Researcher: An arginine, with its long, positively charged side chain, stands out on a helix of our target, an HTH arsR-type domain-containing protein.

The target sequence is: MSIMQIASALSSETRLKLIRIISNNQLSAVEAFKIYNKTYNEKKHRETIYRELEILVKSNILNKSYLKNKKKIVYELVSEKIIFDLLKNQIEFKKR

The binder is a nanobody, numbered sequentially rather than by an antibody scheme, and it starts as: EVQLVESGGGLVQAGGSLRLSCVASGISSSSETMAWYRQPPGNERDWVATITNKRGYPADSVKGRFTVSRDNAKNTLYLQMNSLEPEDTATYYCWDLKKIIWGQGTLVTVSS

Folding the sequences together gives this model.
Amino acid sequence: MSIMQIASALSSETRLKLIRIISNNQLSAVEAFKIYNKTYNEKKHRETIYRELEILVKSNILNKSYLKNKKKIVYELVSEKIIFDLLKNQIEFKKR
Amino acid sequence: EVQLVESGGGLVQAGGSLRLSCVASGISSSSETMAWYRQPPGNERDWVATITNKRGYPADSVKGRFTVSRDNAKNTLYLQMNSLEPEDTATYYCWDLKKIIWGQGTLVTVSS
């Protein structure tokens, strides 16, 4: 995962807002969509929110898993902090 | 230091009602957006309801039964739970979106 890929994924107001909503919760795409629109008084389409969440998964900012007990797919934050070492061109995901 | 303290949990029969409270302490007002979550025994946390300013938005699983509200003068968030079912048994947490903090939780047990 490159610095450019992670920086690109974070270069979206919508994606930054979704990260805030997820925080240290486990939310389905439908739940994140409902909370997002209510919290920010916006009218995003459900499919838009799903695509934004998938971009964050592809960049390893969010993790996606299936909760068998609740029979739903949820998103959660991989780590609270990402450290960029610009001179070494390295990325560290700081564990909680 | 900001803390969230939930109260109002307890043992209740199915079909009964409870009102949960969440009081913010340590600093000024609660955030614009707050939420209730619950964690059933042995399970993951589940979203229950969100409130932004004065308008509440419940999850589908509790819609029509649970109502979230707030009293800004008291820095208090409420969850009115009606028509309780055994599946509502969980530890209930309040959560502050901007401060990203949780309370300690209050246990609700619904017996059949």

Modeller: Every structure and binding outcome we discuss is a computed prediction, not a measurement. The starting nanobody has no reliable placement on the target. Each trial is compared with the template, meaning the best design so far.

Researcher: The first trial is T33N/T50W/W95H, one substitution in each of the binder's CDR loops, with no established contacts to lose. Weaker or stronger?

Modeller: Weaker, by prediction. The variant has no reliable placement either, so contacts can't explain the drop.

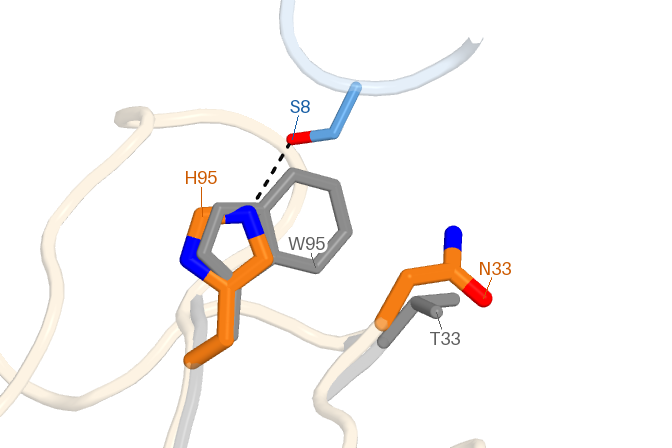
W95H and T33N near target Ser8, with the old binder laid onto the new pose, old side chains in gray, new ones in orange and target residues in blue. In every panel, a dashed line is a polar contact in that particular model; the description keeps to bonds found in a majority of the models.

Researcher: What's the likely effect of L97F, which makes the still unplaced CDR3 leucine aromatic?

Modeller: Likely a loss in binding. Phe97 has no dependable contacts that would suggest why.

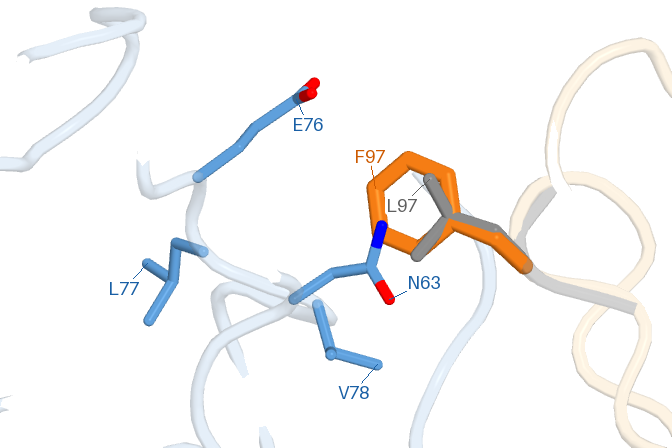
L97F with target Asn63, Glu76, Leu77 and Val78, the old binder laid onto the new pose.

Researcher: If we swap in R55T/G56K/Y57R, along a CDR2 stretch with no known partners, does the binder hold on any differently?

Modeller: Yes, it is predicted to lose hold. Its position stays uncertain, as does the cause. The starting design remains the template.

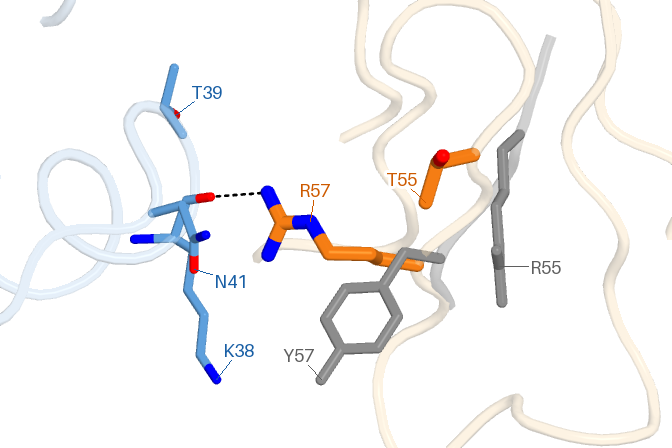
Y57R and R55T with target Lys38, Thr39 and Asn41, the old binder laid onto the new pose.

Researcher: How would binding shift with T52N/K98N/I100Q? Thr52 is in CDR2, Lys98 and Ile100 are in CDR3, and none has a defined contact.

Modeller: It would probably strengthen, and this becomes the template. The nanobody now settles into a definite position. Its Asn52 rests against target Thr39 and hydrogen-bonds to that residue's backbone. Binder Asn98 makes a backbone hydrogen bond to target Arg20, while binder Gln100 bonds to the target's Arg20 backbone and Ser23.

Amides both donate and accept hydrogen bonds, which may suit these polar groups, and removing a lysine may ease repulsion from target Arg20. No single substitution can take the credit.

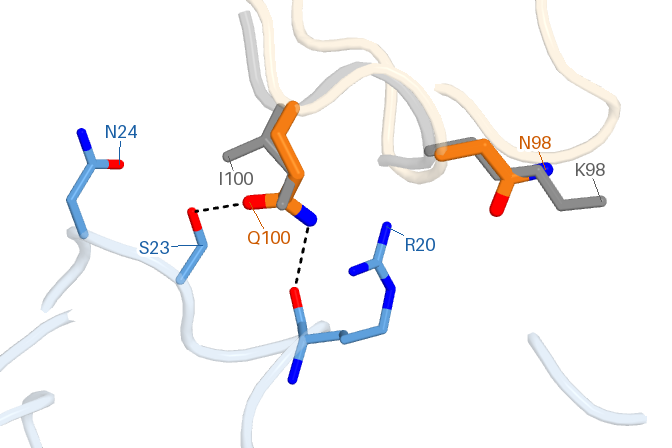
I100Q and K98N with target Arg20, Ser23 and Asn24.

Researcher: In this template, CDR3 Leu97 lies against target Arg20. Tell me if L97Y compromises binding.

Modeller: Yes, predicted binding is severely compromised, and the defined pose is lost. The rigid, hydroxyl-bearing ring may be too bulky for a space that accepts leucine.

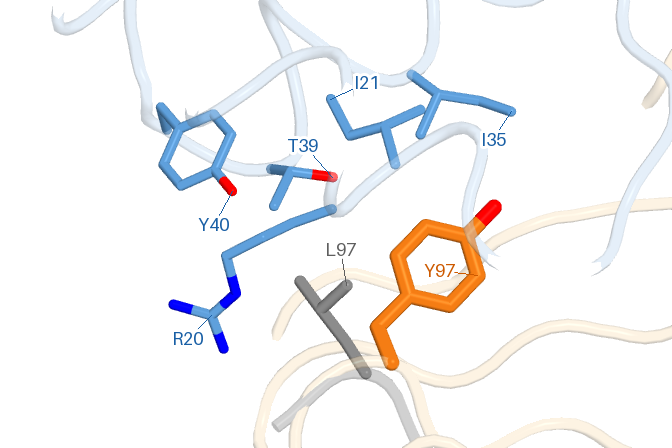
L97Y with target Arg20, Ile21, Ile35, Thr39 and Tyr40.

Researcher: N52D/N98E/Q100K puts charges at the binder positions that hydrogen-bond to target Thr39, Arg20 and Ser23. Weaker or stronger?

Modeller: Much weaker in the prediction, with no settled placement. Aspartate cannot donate a hydrogen bond to a backbone carbonyl as asparagine can, and charges are costly to pull out of water. Either could contribute.

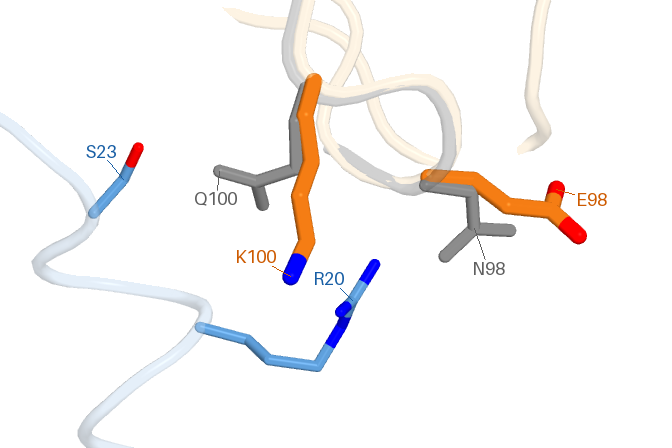
Q100K and N98E with target Arg20 and Ser23, the variant laid onto the template's pose.

Researcher: What's the likely effect of N98V/Q100L, which makes the CDR3 partners of target Arg20 and Ser23 hydrophobic?

Modeller: Likely a large loss in binding, and the pose becomes uncertain. Leucine's side chain cannot reproduce glutamine's hydrogen bonds, a plausible cause, though the valine may also matter.

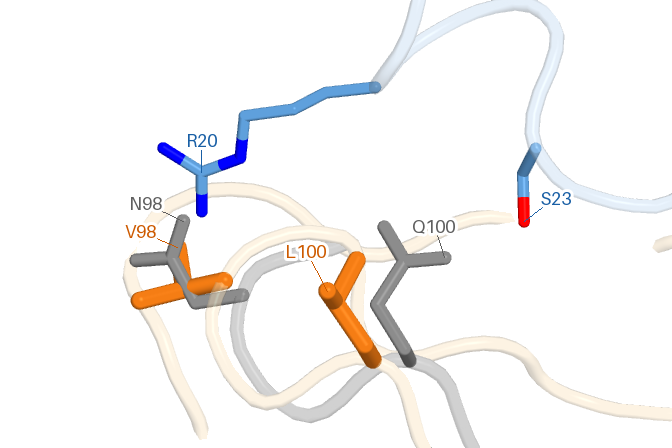
Q100L and N98V with target Arg20 and Ser23.

Researcher: Binder Asn52 bonds to target Thr39, and binder Gln100 to target Arg20 and Ser23. With N52I/Q100D, does the binder hold on any differently?

Modeller: Yes, it is expected to lose hold, and no trustworthy contacts remain. Isoleucine has no polar side-chain group, and aspartate is shorter than glutamine and charged, so both loops may lose hydrogen bonds.

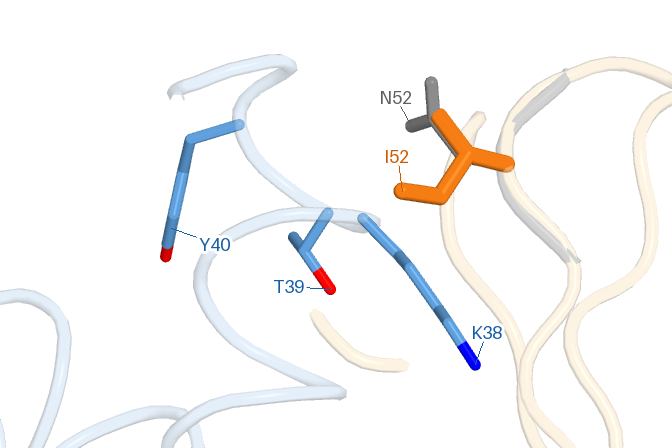
N52I with target Lys38, Thr39 and Tyr40, the variant laid onto the template's pose.

Researcher: CDR2 Tyr57 leans on target Lys38. How would binding shift with Y57V?

Modeller: It would probably strengthen, so Y57V joins the template. Valine keeps the contact with target Lys38. Binder Asn52 now also meets that lysine, and binder Leu97 nestles against target Ile21. The smaller side chain may let both loops seat more closely while still covering the lysine's hydrocarbon stem.

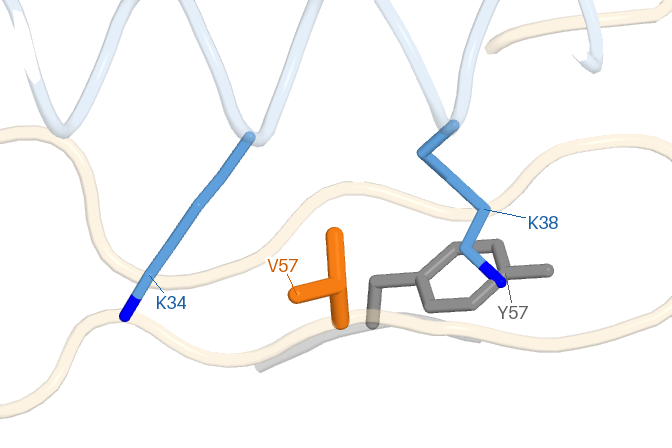
Y57V with target Lys34 and Lys38.

Researcher: CDR2 Thr50 only grazes target Ile35, Lys38 and Thr39. Tell me if T50R compromises binding.

Modeller: Yes, modelled binding falls sharply, leaving no clear pose. Arginine probably crowds this spot and brings positive charge near target Lys34 and Lys38. A light contact need not mean spare room.

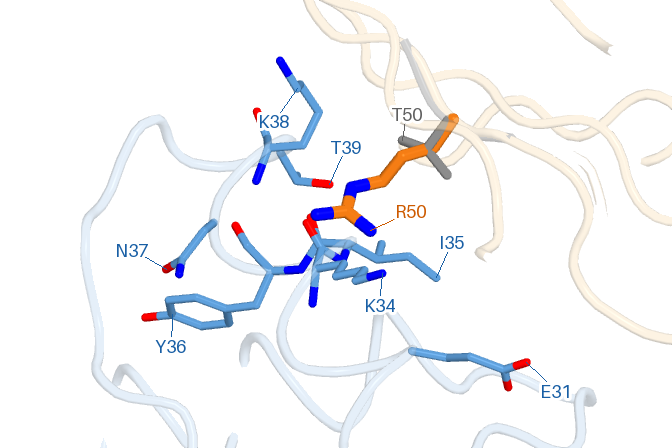
T50R with target residues including Lys34, Ile35, Lys38 and Thr39, the variant laid onto the template's pose.

Researcher: In CDR2, Gly56 brushes target Lys38 and Val57 sits against it. Weaker or stronger with G56L/V57H?

Modeller: Far weaker, by prediction, and the binder can't be placed reliably. Both substitutions add bulk, and losing glycine restricts the backbone, so the loop may no longer fit around the lysine.

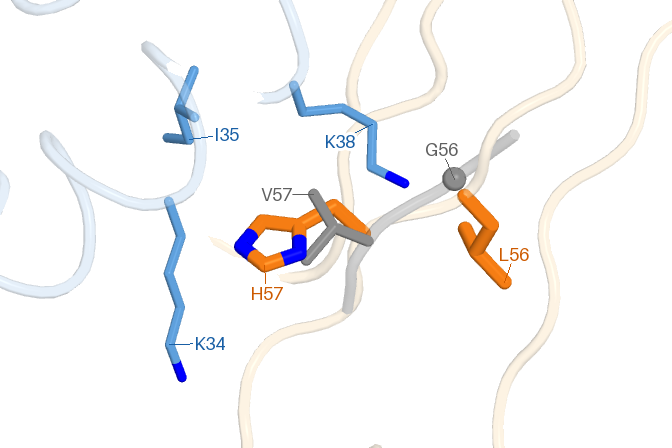
V57H and G56L with target Lys34, Ile35 and Lys38.

Researcher: What's the likely effect of R55Y/G56D/L97Y? Binder Arg55 makes a backbone hydrogen bond to target Lys38, though their like charges sit close. Binder Gly56 skims that lysine, and binder Leu97 contacts target Ile21.

Modeller: Likely a large loss, with no dependable interface. L97Y was very damaging alone and could be enough to explain it, so we learn little about the CDR2 substitutions.

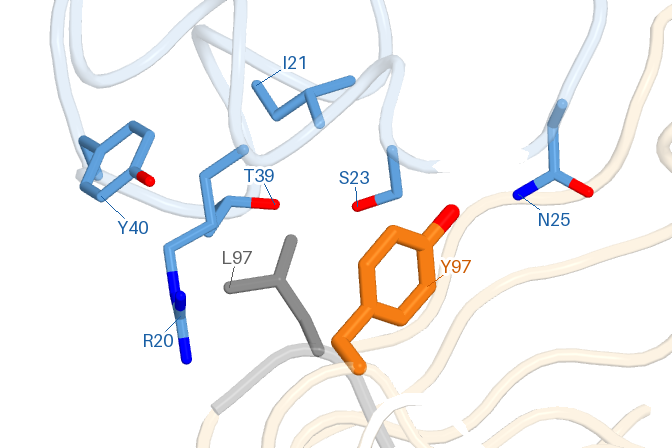
L97Y with target Arg20, Ile21, Ser23, Asn25, Thr39 and Tyr40.

Researcher: G56E/L97E places acids where the binder lightly meets target Lys38 and rests on target Ile21. Does it hold on any differently?

Modeller: Yes, its predicted hold is far poorer and its position unresolved. Acids might look attractive near target Lys38 and Arg20, but binder Glu97 would probably bury a charge against hydrophobic target Ile21. Losing the glycine may hurt too.

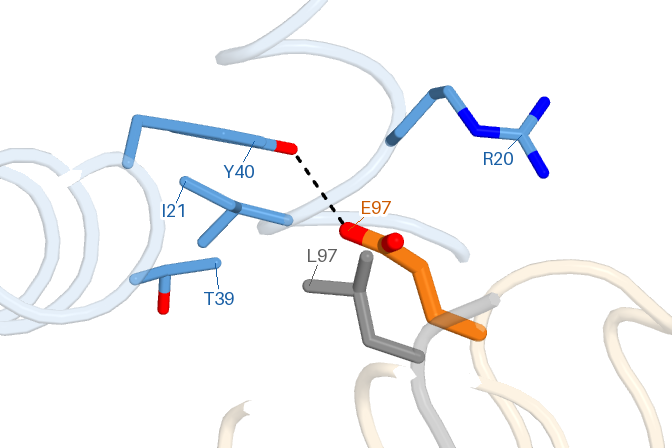
L97E with target Arg20, Ile21, Thr39 and Tyr40.

Researcher: How would binding shift with N53G/Q100N? CDR2 Asn53 has no lasting target contact, while CDR3 Gln100 bonds to target Arg20 and Ser23.

Modeller: It would likely weaken greatly, with no convincing pose. Asparagine keeps the amide but is one carbon shorter, so it may not reach. The new glycine could also loosen CDR2.

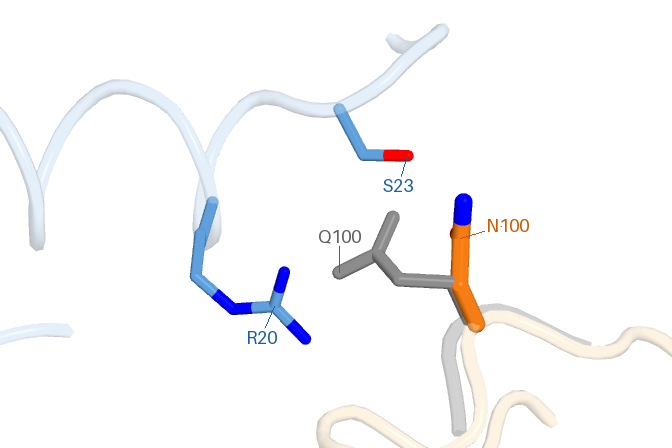
Q100N with target Arg20 and Ser23, the variant laid onto the template's pose.

Researcher: R55S/L97I replaces the binder's arginine beside target Lys38 and its leucine against target Ile21. Tell me if that compromises binding.

Modeller: It doesn't; predicted binding strengthens greatly, and both substitutions enter the template. Binder Ser55 hydrogen-bonds to target Lys38, and binder Thr50 now presses against that lysine. Binder Ile97 fits against target Arg20, Ile21 and Thr39, with a backbone hydrogen bond to the arginine.

Relief of charge repulsion and a better fit from isoleucine's branching are both plausible reasons, but this trial can't separate them.

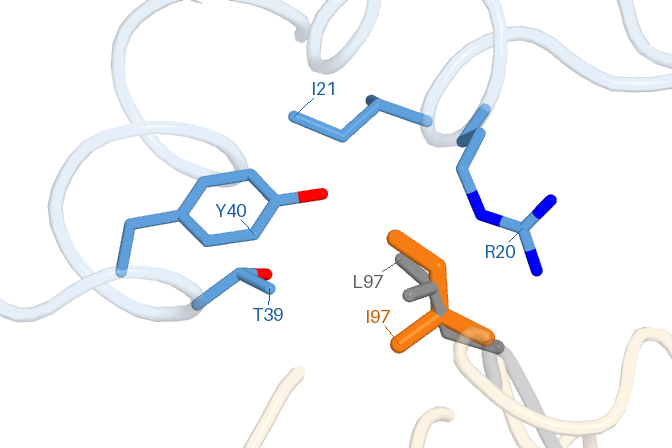
L97I with target Arg20, Ile21, Thr39 and Tyr40.

Researcher: Binder Ser55 bonds to target Lys38, and binder Val57 now lies against both that residue and target Lys34. Weaker or stronger with S55N/V57N?

Modeller: Much weaker as computed, with the placement in doubt again. Asparagine may be too polar to replace valine against the lysine stems, or too long to reproduce serine's bond.

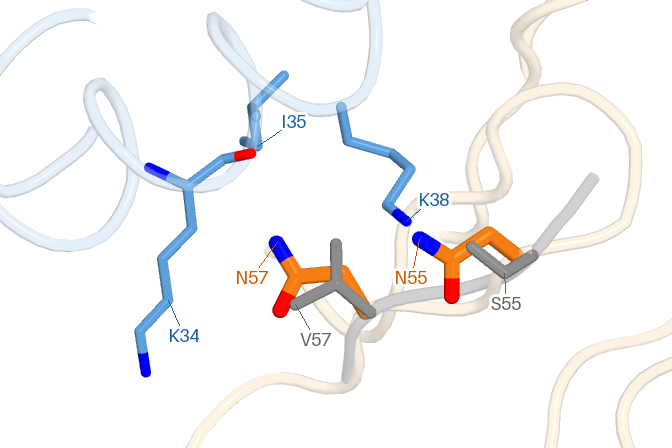
V57N and S55N with target Lys34, Ile35 and Lys38, the variant laid onto the template's pose.

Researcher: CDR2 Pro58 makes no consistent contact with the target. What's the likely effect of P58Y?

Modeller: Likely no real change, so the template keeps proline. The tyrosine only just reaches target Lys34, suggesting that this position lies at the rim of the interface.

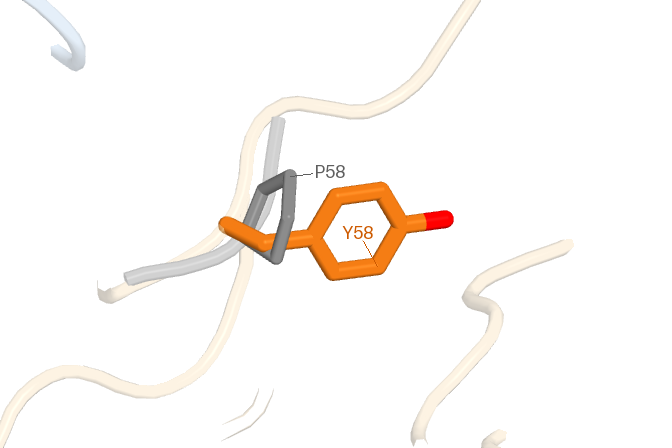
P58Y, with no target residue close enough to be drawn.

Researcher: Which design is best overall?

Modeller: The one carrying T52N/R55S/Y57V/L97I/K98N/I100Q. It has a confidently modelled interface and is predicted to bind far better than the start.

Its sequence is: EVQLVESGGGLVQAGGSLRLSCVASGISSSSETMAWYRQPPGNERDWVATINNKSGVPADSVKGRFTVSRDNAKNTLYLQMNSLEPEDTATYYCWDINKQIWGQGTLVTVSS

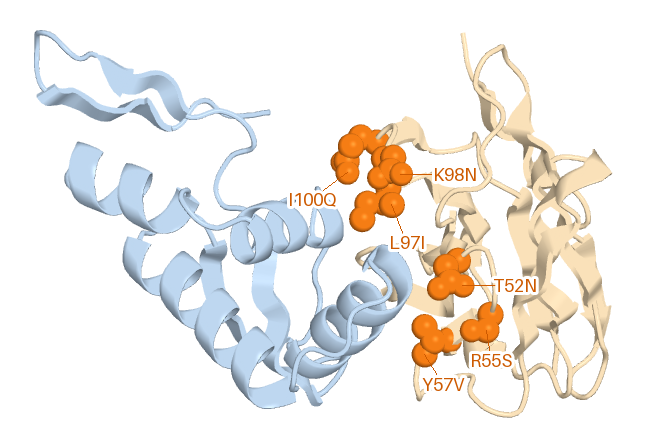
The final complex, with the target in pale blue, the binder in pale orange and side chains that differ from the start as orange spheres.

Researcher: What does this target want from a binder?

Modeller: The predictions favor compact, uncharged side chains around two positively charged target residues, Lys38 and Arg20. Around the lysine, CDR2 does best with small Thr50, hydrogen-bonding Ser55, hydrophobic Val57 and the amide of Asn52, which in the final design bonds to the target's Lys38 backbone and Asn41. Around the arginine, CDR3 does best with aliphatic Ile97, Asn98 with its backbone hydrogen bond, and Gln100, an amide that also reaches target Ser23. Several of these preferences rest on grouped substitutions.

Unchanged residues complete the modelled interface. Binder Thr33 bonds to target Thr39, and binder Trp95 covers target Ile21 and Ser23. Framework Trp47 lies on target Glu31 and Ile35, while framework Tyr37, Arg45 and Trp102 meet target Asn25. Framework Asp46 and Asp60 form salt bridges with target Lys70 and Lys34, respectively, though no trial tests the framework.

The predictions argue most directly against an aromatic ring at binder position 97 and arginine at 50. With less certainty about individual causes, they also disfavor replacing the binder's Gly56, making position 57 polar, putting an acid at 97, or trading the amides at 52, 98 and 100 for charged or hydrophobic side chains.